# Editing a minibinder against a Sphingomonas DUF6973 protein

The target is a DUF6973 domain-containing protein from an unclassified Sphingomonas, possibly just one domain of it.

Target sequence: MTEMENMVRRHPMETYRAWRLAEDSKAAVEERFPREERWNGPGDAYRHLRWNFAMTQSIGKEAAEAYADSHEADGGQPANEREMDLRNNRLGRAMAVDPRFQSLMPDAAAELALRKGWLHGLQR

Starting binder: MLTEEERRELVRLANRSNTAFIEGLEEIFRRRGEPLRADIGRLFAIKDRDVREYARNVSDETQDQFFLEVIAIVGFTEDEIVGFLLNQFREAWK

A model of the two together, with the target as the first chain:
Amino acid sequence: MTEMENMVRRHPMETYRAWRLAEDSKAAVEERFPREERWNGPGDAYRHLRWNFAMTQSIGKEAAEAYADSHEADGGQPANEREMDLRNNRLGRAMAVDPRFQSLMPDAAAELALRKGWLHGLQR
Amino acid sequence: MLTEEERRELVRLANRSNTAFIEGLEEIFRRRGEPLRADIGRLFAIKDRDVREYARNVSDETQDQFFLEVIAIVGFTEDEIVGFLLNQFREAWK
């Protein structure tokens, strides 16, 4: 039984929230970025940060990290792309517990990171 | 209450996609003259912009209750819940 299967069996409601927030983040990207920027570009970075920020607010930083790491382990992308995704994931979780940003809506946190140039992997 | 045939169809649809599941659930209830509550269907079909706005206005606990209601309506077993959530989680990133 995989680590992901164990997480789902132990915490189905956290898994439901993580899934719902991933869909929210996908929808947010679809509203804001042209199709070509949604993979390995600004939209992809935005989506990873937004998802991790929102998960941290909803289910806590430790659970958010577990779901995000499990997703990246299953992804099959090249190591450099995975590393950029992990960095954006970590930034989102860090912002969600930082007093300066923790009260922001997820879209506002992701937009701030984008405008400040904090997102990784934008040079495509 | 759903028949066993209806339940098995919904489990198959859930393993295919969230959209297929919701459409199947709504169709079953339409045939019975018992329309599915719009808030349950909308929350489960998360891709809709209106659903996202609605979800912003309800608590995480309320959303959890909607998920539990869908489980109860269908009669998912534990293994089916796990399979459904694994499939949905994997599909969210495609």
């Amino acid at each position: 039984m995989t680590e992901m299967e164990n997480m789902v069996r132990r915490h189905p409601m956290e898994t439901y929230r993580a899934w719902r927030l991933a869909e929210d983040s996908k929808a947010a990207v679809e509203e804001r970025f042209p199709r070509e920027e949604r993979w390995n570009g600004p939209g992809d970075a935005y989506r990873h940060l937004r998802w991790n920020f929102a998960m941290t607010q909803s289910i806590g930083k430790e659970a958010a990290e577990a779901y995000a790491d499990s997703h990246e382990a299953d992804g099959g992308q090249p190591a450099n792309e995975r590393e950029m995704d992990l960095r954006n994931n970590r930034l989102g979780r860090a912002m969600a517990v930082d007093p300066r940003f923790q009260s922001l809506m997820p879209d506002a946190a992701a937009e701030l990171a984008l405008r400040k140039g904090w997102l990784h992997g934008l040079q495509r | 209450m759903l028949t066993e045939e209806e339940r098995r169809e919904l489990v198959r649809l859930a393993n295919r996609s969230n959209t297929a599941f919701i459409e199947g659930l709504e169709e079953i209830f339409r045939r019975r003259g018992e329309p599915l509550r719009a808030d349950i269907g909308r929350l489960f079909a998360i891709k809709d912009r209106d659903v996202r706005e609605y979800a912003r206005n309800v608590s995480d606990e309320t959303q959890d209750q909607f998920f539990l209601e869908v489980i109860a309506i269908v009669g998912f077993t534990e293994d089916e819940i796990v399979g459904f959530l694994l499939n949905q989680f994997r599909e969210a990133w495609k």

Nothing here was tested in a lab: all structures and effects on binding are model predictions.

## Trial 1: Arg52 to Lys, Asp64 to Ala

Q: How does the starting binder fare with Arg52 to Lys in helix 2 and Asp64 to Ala in helix 3?

A: It ranks far lower, and no reliable complex emerges. Arg52 had a salt bridge with the target's Glu31, while Asp64 paired with target Arg17 and touched Met13. Lysine keeps its charge but alanine cannot form a bridge, so the loss at 64 is a plausible, unproven cause. The start remains the working design.

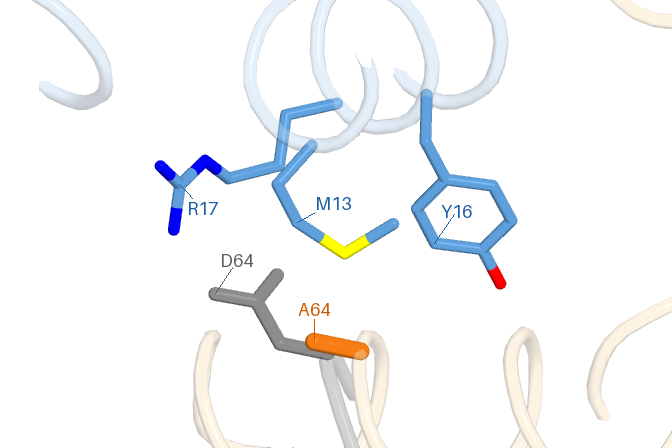
Asp64 to Ala near target Met13, Tyr16 and Arg17, with the old side chain gray, the new one orange and target residues blue. In every panel, a dashed line is a polar contact in that particular model; the text goes by what most predictions agree on, which may be fewer bonds.

## Trial 2: Asn18 to Tyr, Glu61 to Trp

Q: What follows from Asn18 to Tyr in helix 1 and Glu61 to Trp in helix 3?

A: The predicted effect is strongly negative, again without a trustworthy placement. Asn18 rested against the target's Trp19, and Glu61 grazed its Arg17. Either bulky ring might crowd the interface. Neither is kept.

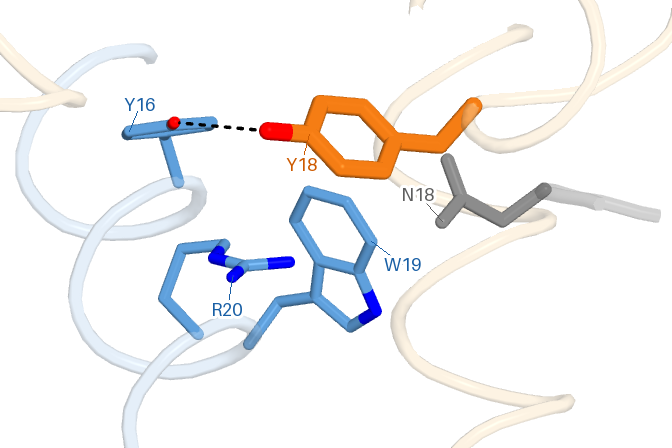
Asn18 to Tyr near target Tyr16, Trp19 and Arg20.

## Trial 3: Ser17 to Ala, Phe89 to Met

Q: What about Ser17 to Ala in helix 1 with Phe89 to Met in helix 4?

A: This pair ranks higher and becomes the working design. Binder position 17 has no lasting target contact either way, though alanine generally suits helices. Met89 keeps phenylalanine's contacts with target Ala18, Trp19 and Trp51 but gives up Met4 and Tyr67. A flexible hydrophobic chain may fit here more comfortably, although either replacement could be responsible.

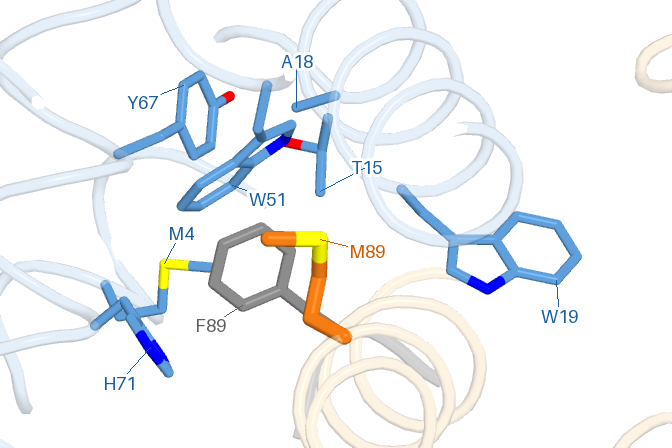
Phe89 to Met among target residues including Ala18, Trp19 and Trp51.

## Trial 4: Glu9 to Tyr, Gln88 to Leu

Q: How do Glu9 to Tyr in helix 1 and Gln88 to Leu in helix 4 compare?

A: The combination is computed to be favorable, and both are carried forward. Position 9 stays off the target. Leu88 loses a backbone hydrogen bond with the target's Trp19 but still lies against it, offering greasy surface to an aromatic ring. The binder's Met89 also reaches target Thr15, and its Ala92 gains a backbone hydrogen bond with Lys26. The credit cannot be divided.

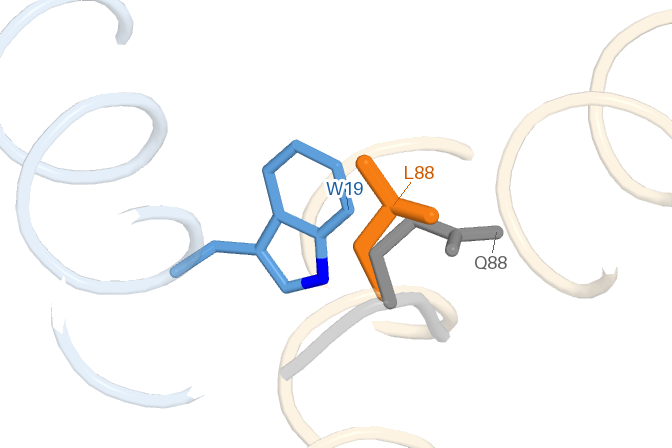
Gln88 to Leu beside target Trp19.

## Trial 5: Arg16 to Ile, Leu68 to Ser, Leu85 to Gln

Q: What happens with Arg16 to Ile, Leu68 to Ser and Leu85 to Gln, in helices 1, 3 and 4?

A: The variant ranks far below the working design and is dropped. Position 16 makes no stable contact. Ser68 only skims the target's Met13, which leucine covered. Leu85 nestled among target Val8, Pro12, Thr15 and Tyr16; glutamine hydrogen-bonds to the Pro12 backbone but loses Tyr16. Polar side chains probably suit this largely nonpolar surface poorly.

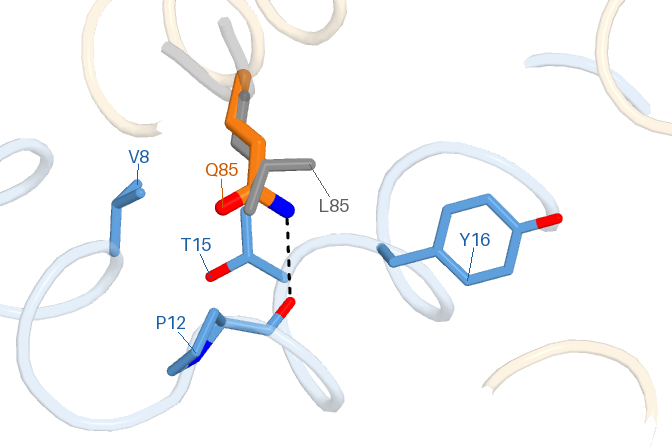
Leu85 to Gln among target Val8, Pro12, Thr15 and Tyr16.

## Trial 6: Phe66 to Tyr, Glu78 to Asp, Leu88 to Ile

Q: Where do Phe66 to Tyr in helix 3, plus Glu78 to Asp and Leu88 to Ile in helix 4, leave the binder?

A: Much lower in the ranking, so none is kept. Tyr66 sits more firmly against the target's Tyr16, and Ile88 adds a backbone hydrogen bond with Trp19. However, the shorter Asp78 loses glutamate's salt bridge with target Arg9, and the binder's Ala92 releases Lys26. No single culprit can be identified.

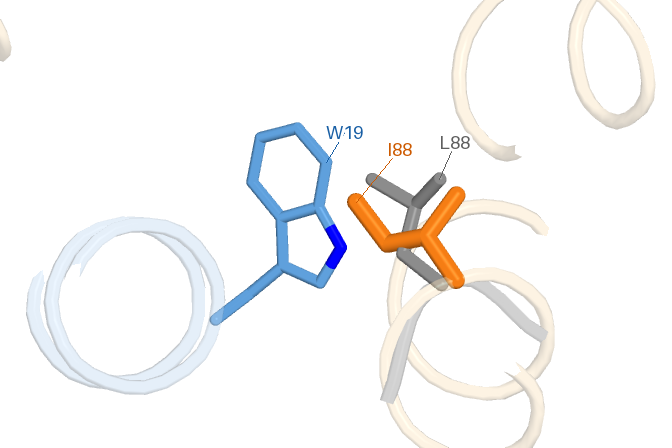
Leu88 to Ile beside target Trp19.

## Trial 7: Arg56 to Tyr, Glu78 to Gln

Q: What is the effect of Arg56 to Tyr in helix 2 with Glu78 to Gln?

A: The predicted effect is about neutral, and the working design stands. Arg56 only brushed the target's Glu31, whereas tyrosine hydrogen-bonds to Arg50 and Asp107 and touches Met105. Uncharged Gln78 loses the bridge to target Arg9. Either gains and losses cancel, or that bridge matters little.

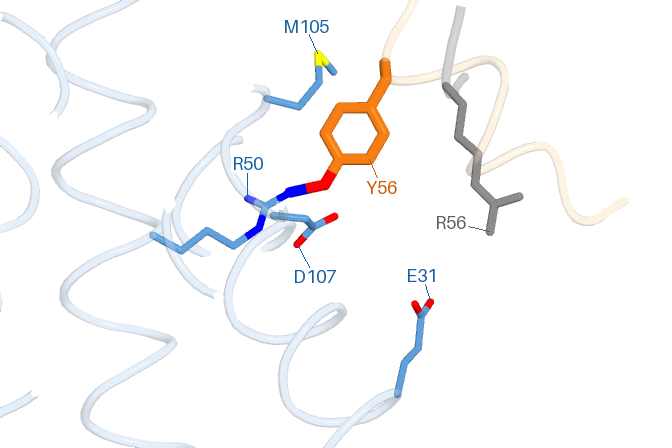
Arg56 to Tyr with target Glu31, Arg50, Met105 and Asp107.

## Trial 8: Leu88 to Val, Ala92 to Gln

Q: How does helix 4 respond to Leu88 to Val and Ala92 to Gln?

A: The ranking hardly moves, and neither is adopted. Valine still meets the target's Trp19, while Gln92 exchanges a backbone hydrogen bond with Lys26 for contact with Ala22. The binder's Phe44 joins Trp19 as its Phe21 leaves, which looks like an even trade.

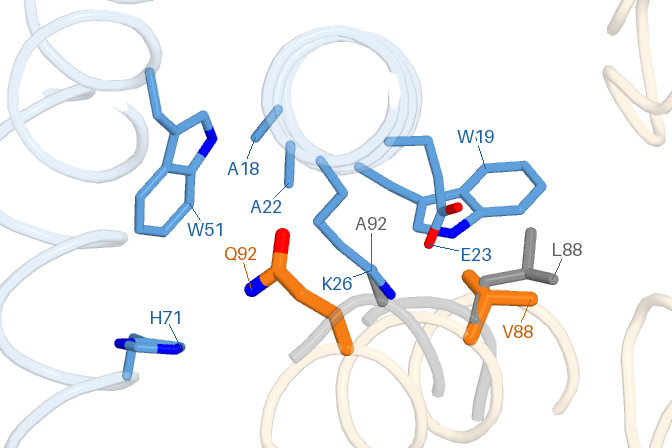
Leu88 to Val and Ala92 to Gln near target Trp19, Ala22 and Lys26.

## Trial 9: Leu86 to Phe, Leu88 to Ile

Q: And Leu86 to Phe with Leu88 to Ile, in the same helix?

A: This is computed to be unfavorable and is discarded. Leu86 spanned the target's Met4, Glu5 and Val8, but phenylalanine retains only Met4, suggesting that the flat ring fits less well. Ile88 again hydrogen-bonds with Trp19 through the backbone, and may share the blame.

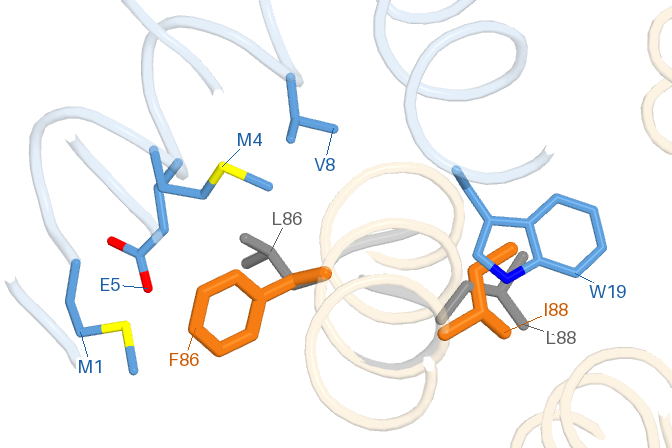
Leu86 to Phe and Leu88 to Ile near target Met4, Glu5, Val8 and Trp19.

## Trial 10: Arg16 to Tyr, Phe66 to Trp, Leu85 to Ala

Q: What comes of Arg16 to Tyr, Phe66 to Trp and Leu85 to Ala?

A: The predicted effect is large and negative, so all are rejected. Neither new aromatic holds a target contact. Ala85 keeps the target's Thr15 but loses Val8, Pro12 and Tyr16. Together with trial 5, this suggests that position 85 needs size as well as hydrophobicity.

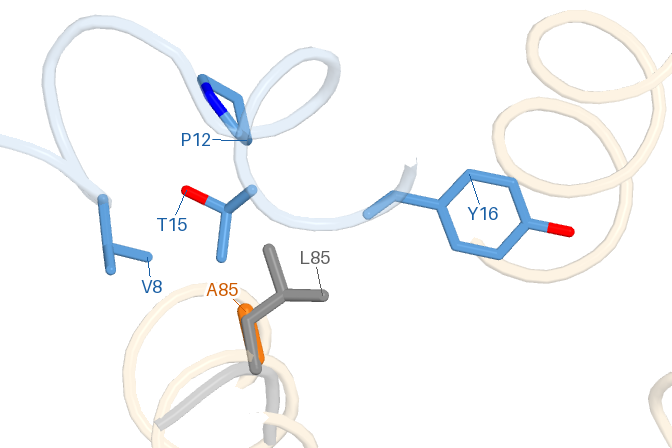
Leu85 to Ala among target Val8, Pro12, Thr15 and Tyr16.

## Trial 11: Leu68 to Gln, Glu78 to Asp, Leu88 to Phe

Q: How does the binder rank with Leu68 to Gln, Glu78 to Asp and Leu88 to Phe?

A: Far lower, leaving the working design unchanged. Phe88 maintains contact with the target's Trp19, but Asp78 again misses Arg9, and Gln68, like serine earlier, scarcely reaches Met13. Methionine's nonpolar chain probably prefers leucine, though that replacement is never tested alone.

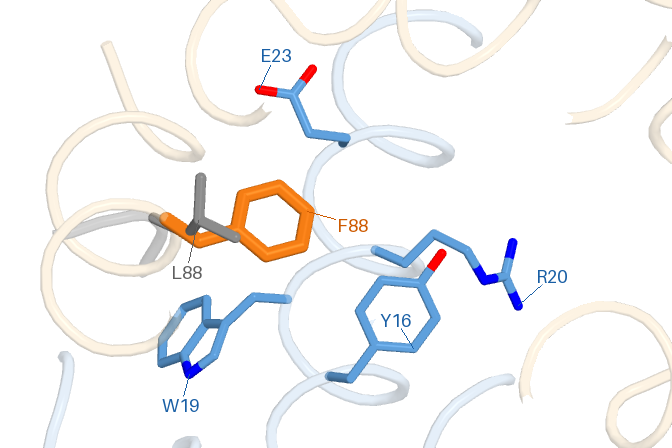
Leu88 to Phe near target Tyr16, Trp19, Arg20 and Glu23.

## Trial 12: Leu85 to Val, Trp93 to Tyr

Q: What do Leu85 to Val and Trp93 to Tyr do in helix 4?

A: They rank lower and are set aside. The shorter valine holds the target's Val8 and Thr15 but not Pro12 or Tyr16. Trp93 lay against target Met4, Trp51 and His71; tyrosine leaves Met4 and Trp51 and hydrogen-bonds to the backbone of Tyr67 and His71. The new bonds apparently do not repay the lost hydrophobic contact.

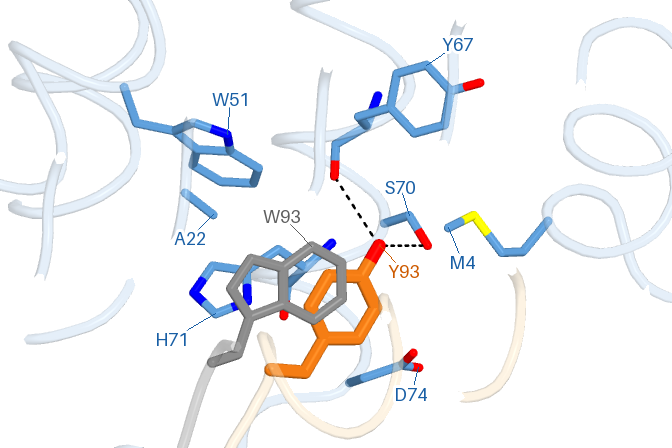
Trp93 to Tyr among target residues including Met4, Trp51, Tyr67 and His71.

## Trial 13: Phe66 to Trp, Leu88 to Arg

Q: What results from Phe66 to Trp with Leu88 to Arg?

A: The computed outcome is essentially unchanged, and the working design stays. Trp66 loses a faint contact with the target's Tyr16. Arg88 still lies along Trp19, as arginine's long chain and flat tip often do on aromatic rings. Position 88 therefore seems not to require a hydrophobic residue.

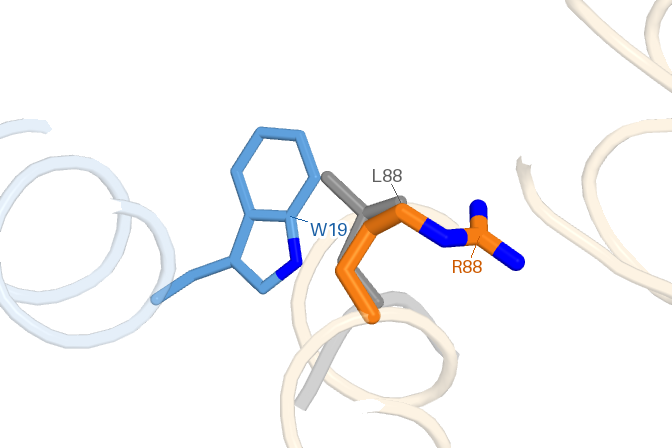
Leu88 to Arg beside target Trp19.

## Trial 14: Ala20 to Thr, Ile46 to Tyr, Glu78 to Thr

Q: How do Ala20 to Thr, Ile46 to Tyr and Glu78 to Thr fare, in helices 1, 2 and 4?

A: The predicted effect is positive, making this the working design. Thr20 reaches the target's Trp19, which alanine did not. Position 46 has no persistent contact before or after, and Thr78 gives up the Arg9 bridge, so that bridge looks dispensable. The binder also settles differently: its Tyr9 now hydrogen-bonds to target Asp107 and its Leu10 meets Met105. This new footing for helix 1 may explain the gain, but it cannot be assigned to one replacement.

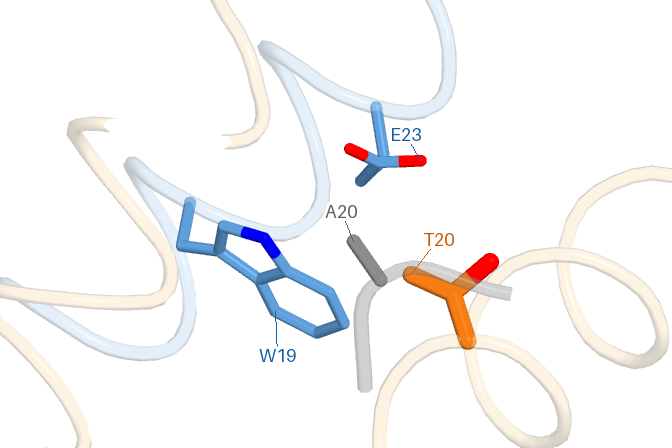
Ala20 to Thr near target Trp19 and Glu23, with the old binder overlaid on the new placement.

## Trial 15: Leu86 to Lys, Asn87 to Leu

Q: What happens with Leu86 to Lys and Asn87 to Leu in helix 4?

A: The pair is computed to be strongly unfavorable and is not kept. Lys86 forms a salt bridge with the target's Glu5 but abandons Met4 and Val8, likely a poor exchange. Position 87 stays clear of the target. The binder moves, and helix 1 loses target Met105 and Asp107.

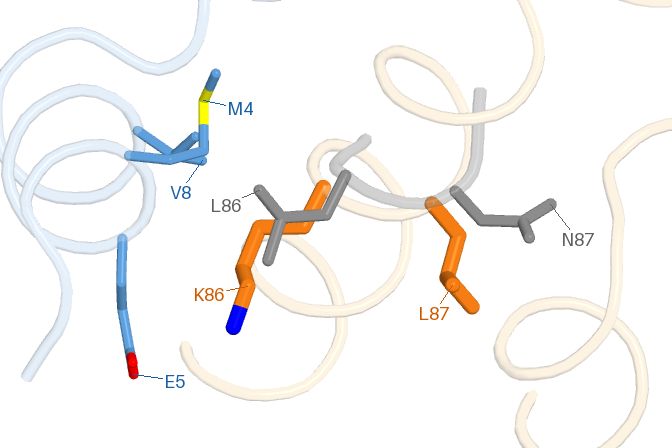
Leu86 to Lys and Asn87 to Leu near target Met4, Glu5 and Val8.

## Trial 16: Glu26 to Ile, Arg30 to Lys

Q: What about Glu26 to Ile and Arg30 to Lys in helix 1?

A: The variant ranks lower and is dropped. Neither position engages the target, before or after, so local contacts do not explain this. The binder does reposition, losing target Met105 and Asp107 and bringing its Arg56 near the like-charged target Arg50.

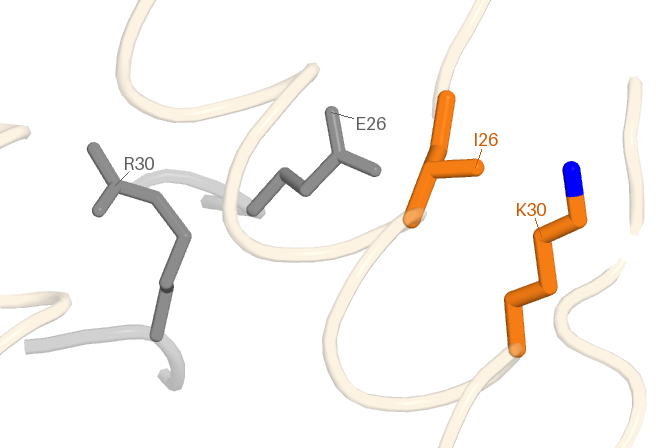
Glu26 to Ile and Arg30 to Lys, with the old binder overlaid on the new placement and no target residue near enough to draw.

## Trial 17: Thr19 to Ser, Gln63 to Leu

Q: How do Thr19 to Ser in helix 1 and Gln63 to Leu in helix 3 compare?

A: Their predicted effect is negative, so both are discarded. Binder position 19 remains out of contact. Leu63 still touches the target's Arg20 but loses the backbone hydrogen bond with Tyr16, hinting that a polar residue fits better. Helix 1 again leaves target Met105 and Asp107 as the binder moves.

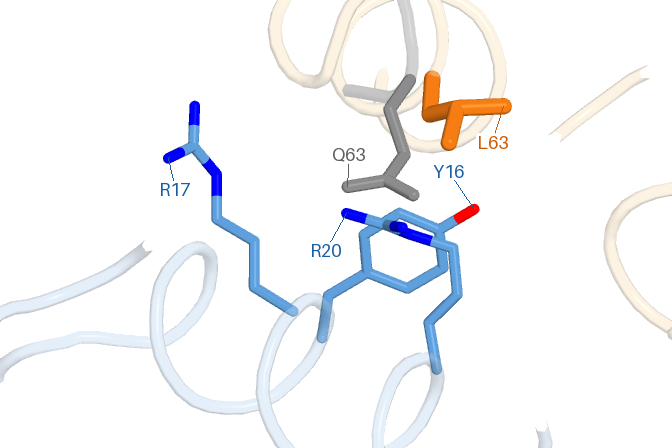
Gln63 to Leu near target Tyr16, Arg17 and Arg20.

## Trial 18: Glu6 to Gln, Arg16 to Pro

Q: What follows from Glu6 to Gln and Arg16 to Pro in helix 1?

A: This ranks lower, and the working design holds. Since trial 14, Glu6 has touched the target's Met105, while Arg16 has rested on Ala27 and paired with Glu30. These contacts vanish, along with those of the binder's Tyr9 and Leu10. Proline lacks arginine's charge and may also distort the helix.

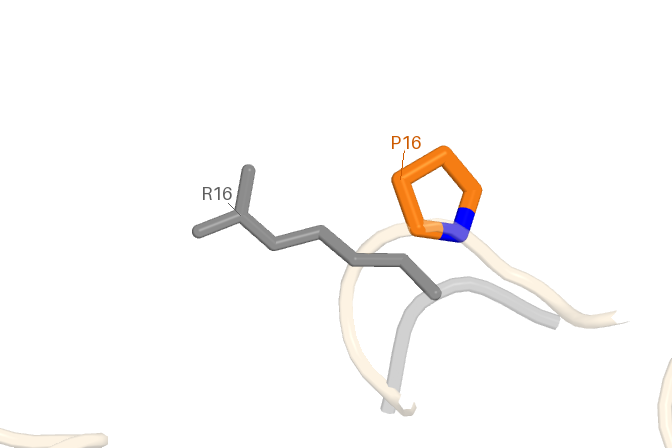
Arg16 to Pro, with the old binder overlaid on the new placement and no target residue near enough to draw.

## Trial 19: Ala14 to Gly, Asp60 to Glu

Q: What is the effect of Ala14 to Gly in helix 1 and Asp60 to Glu in helix 3?

A: It is computed to be highly unfavorable, and neither is retained. Glu60 preserves the bridge to the target's Arg17 and adds a hydrogen bond to Ser58, while Gly14 loses a slight touch on Arg20. These small changes explain little. Glycine may loosen helix 1, or the longer acid may displace the binder, which again loses target Met105 and Asp107.

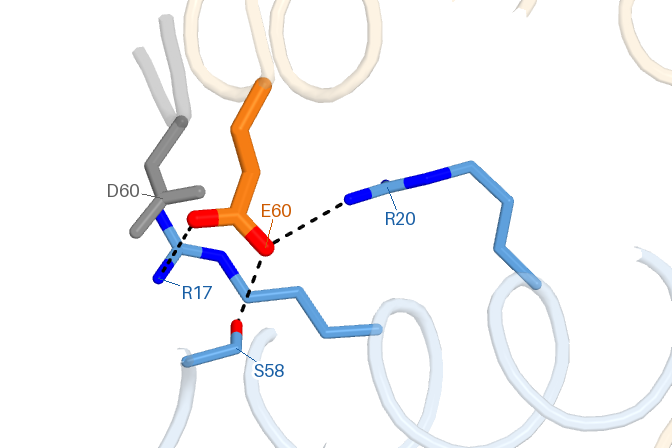
Asp60 to Glu near target Arg17, Arg20 and Ser58.

## The resulting design

The best design comes from trial 14. It ranks far higher than the start, and its interface is predicted with confidence. It carries Glu9 to Tyr, Ser17 to Ala, Ala20 to Thr, Ile46 to Tyr, Glu78 to Thr, Gln88 to Leu and Phe89 to Met.

Final sequence: MLTEEERRYLVRLANRANTTFIEGLEEIFRRRGEPLRADIGRLFAYKDRDVREYARNVSDETQDQFFLEVIAIVGFTTDEIVGFLLNLMREAWK

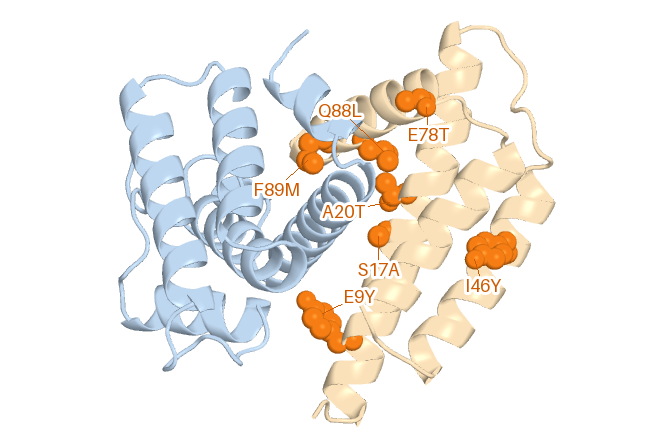
The final complex, with the target pale blue, the binder pale orange and side chains that differ from the start as orange spheres.

## What this target wants from a binder

The predictions favor hydrophobic coverage of the target's surface from Met4 to Trp19. On the binder, that means leucines at 68, 85 and 86, Phe67 against target Met13 and Tyr16, and Thr20, Phe21 and Met89 around target Trp19. Nearby, binder Trp93 reaches target Trp51 and His71. Position 88 is more permissive, with leucine, valine and arginine in similarly ranked designs.

The favored design also matches charges: binder Asp60 and Asp64 face target Arg17, Asp79 faces Arg9, and Arg12 and Arg16 face Glu31 and Glu30. Binder Gln63 adds a polar contact, while Tyr9 and Leu10 reach target Asp107 and Met105, contacts lost in every later, lower-ranked variant.

Since replacements always came in groups, the warnings are inferences. The predictions argue against polar residues at binder positions 68, 85 and 86, smaller ones at 85, an aromatic ring at 86, and glycine or proline within helix 1. Above all, they disfavor trading hydrophobic contact for an extra hydrogen bond or salt bridge.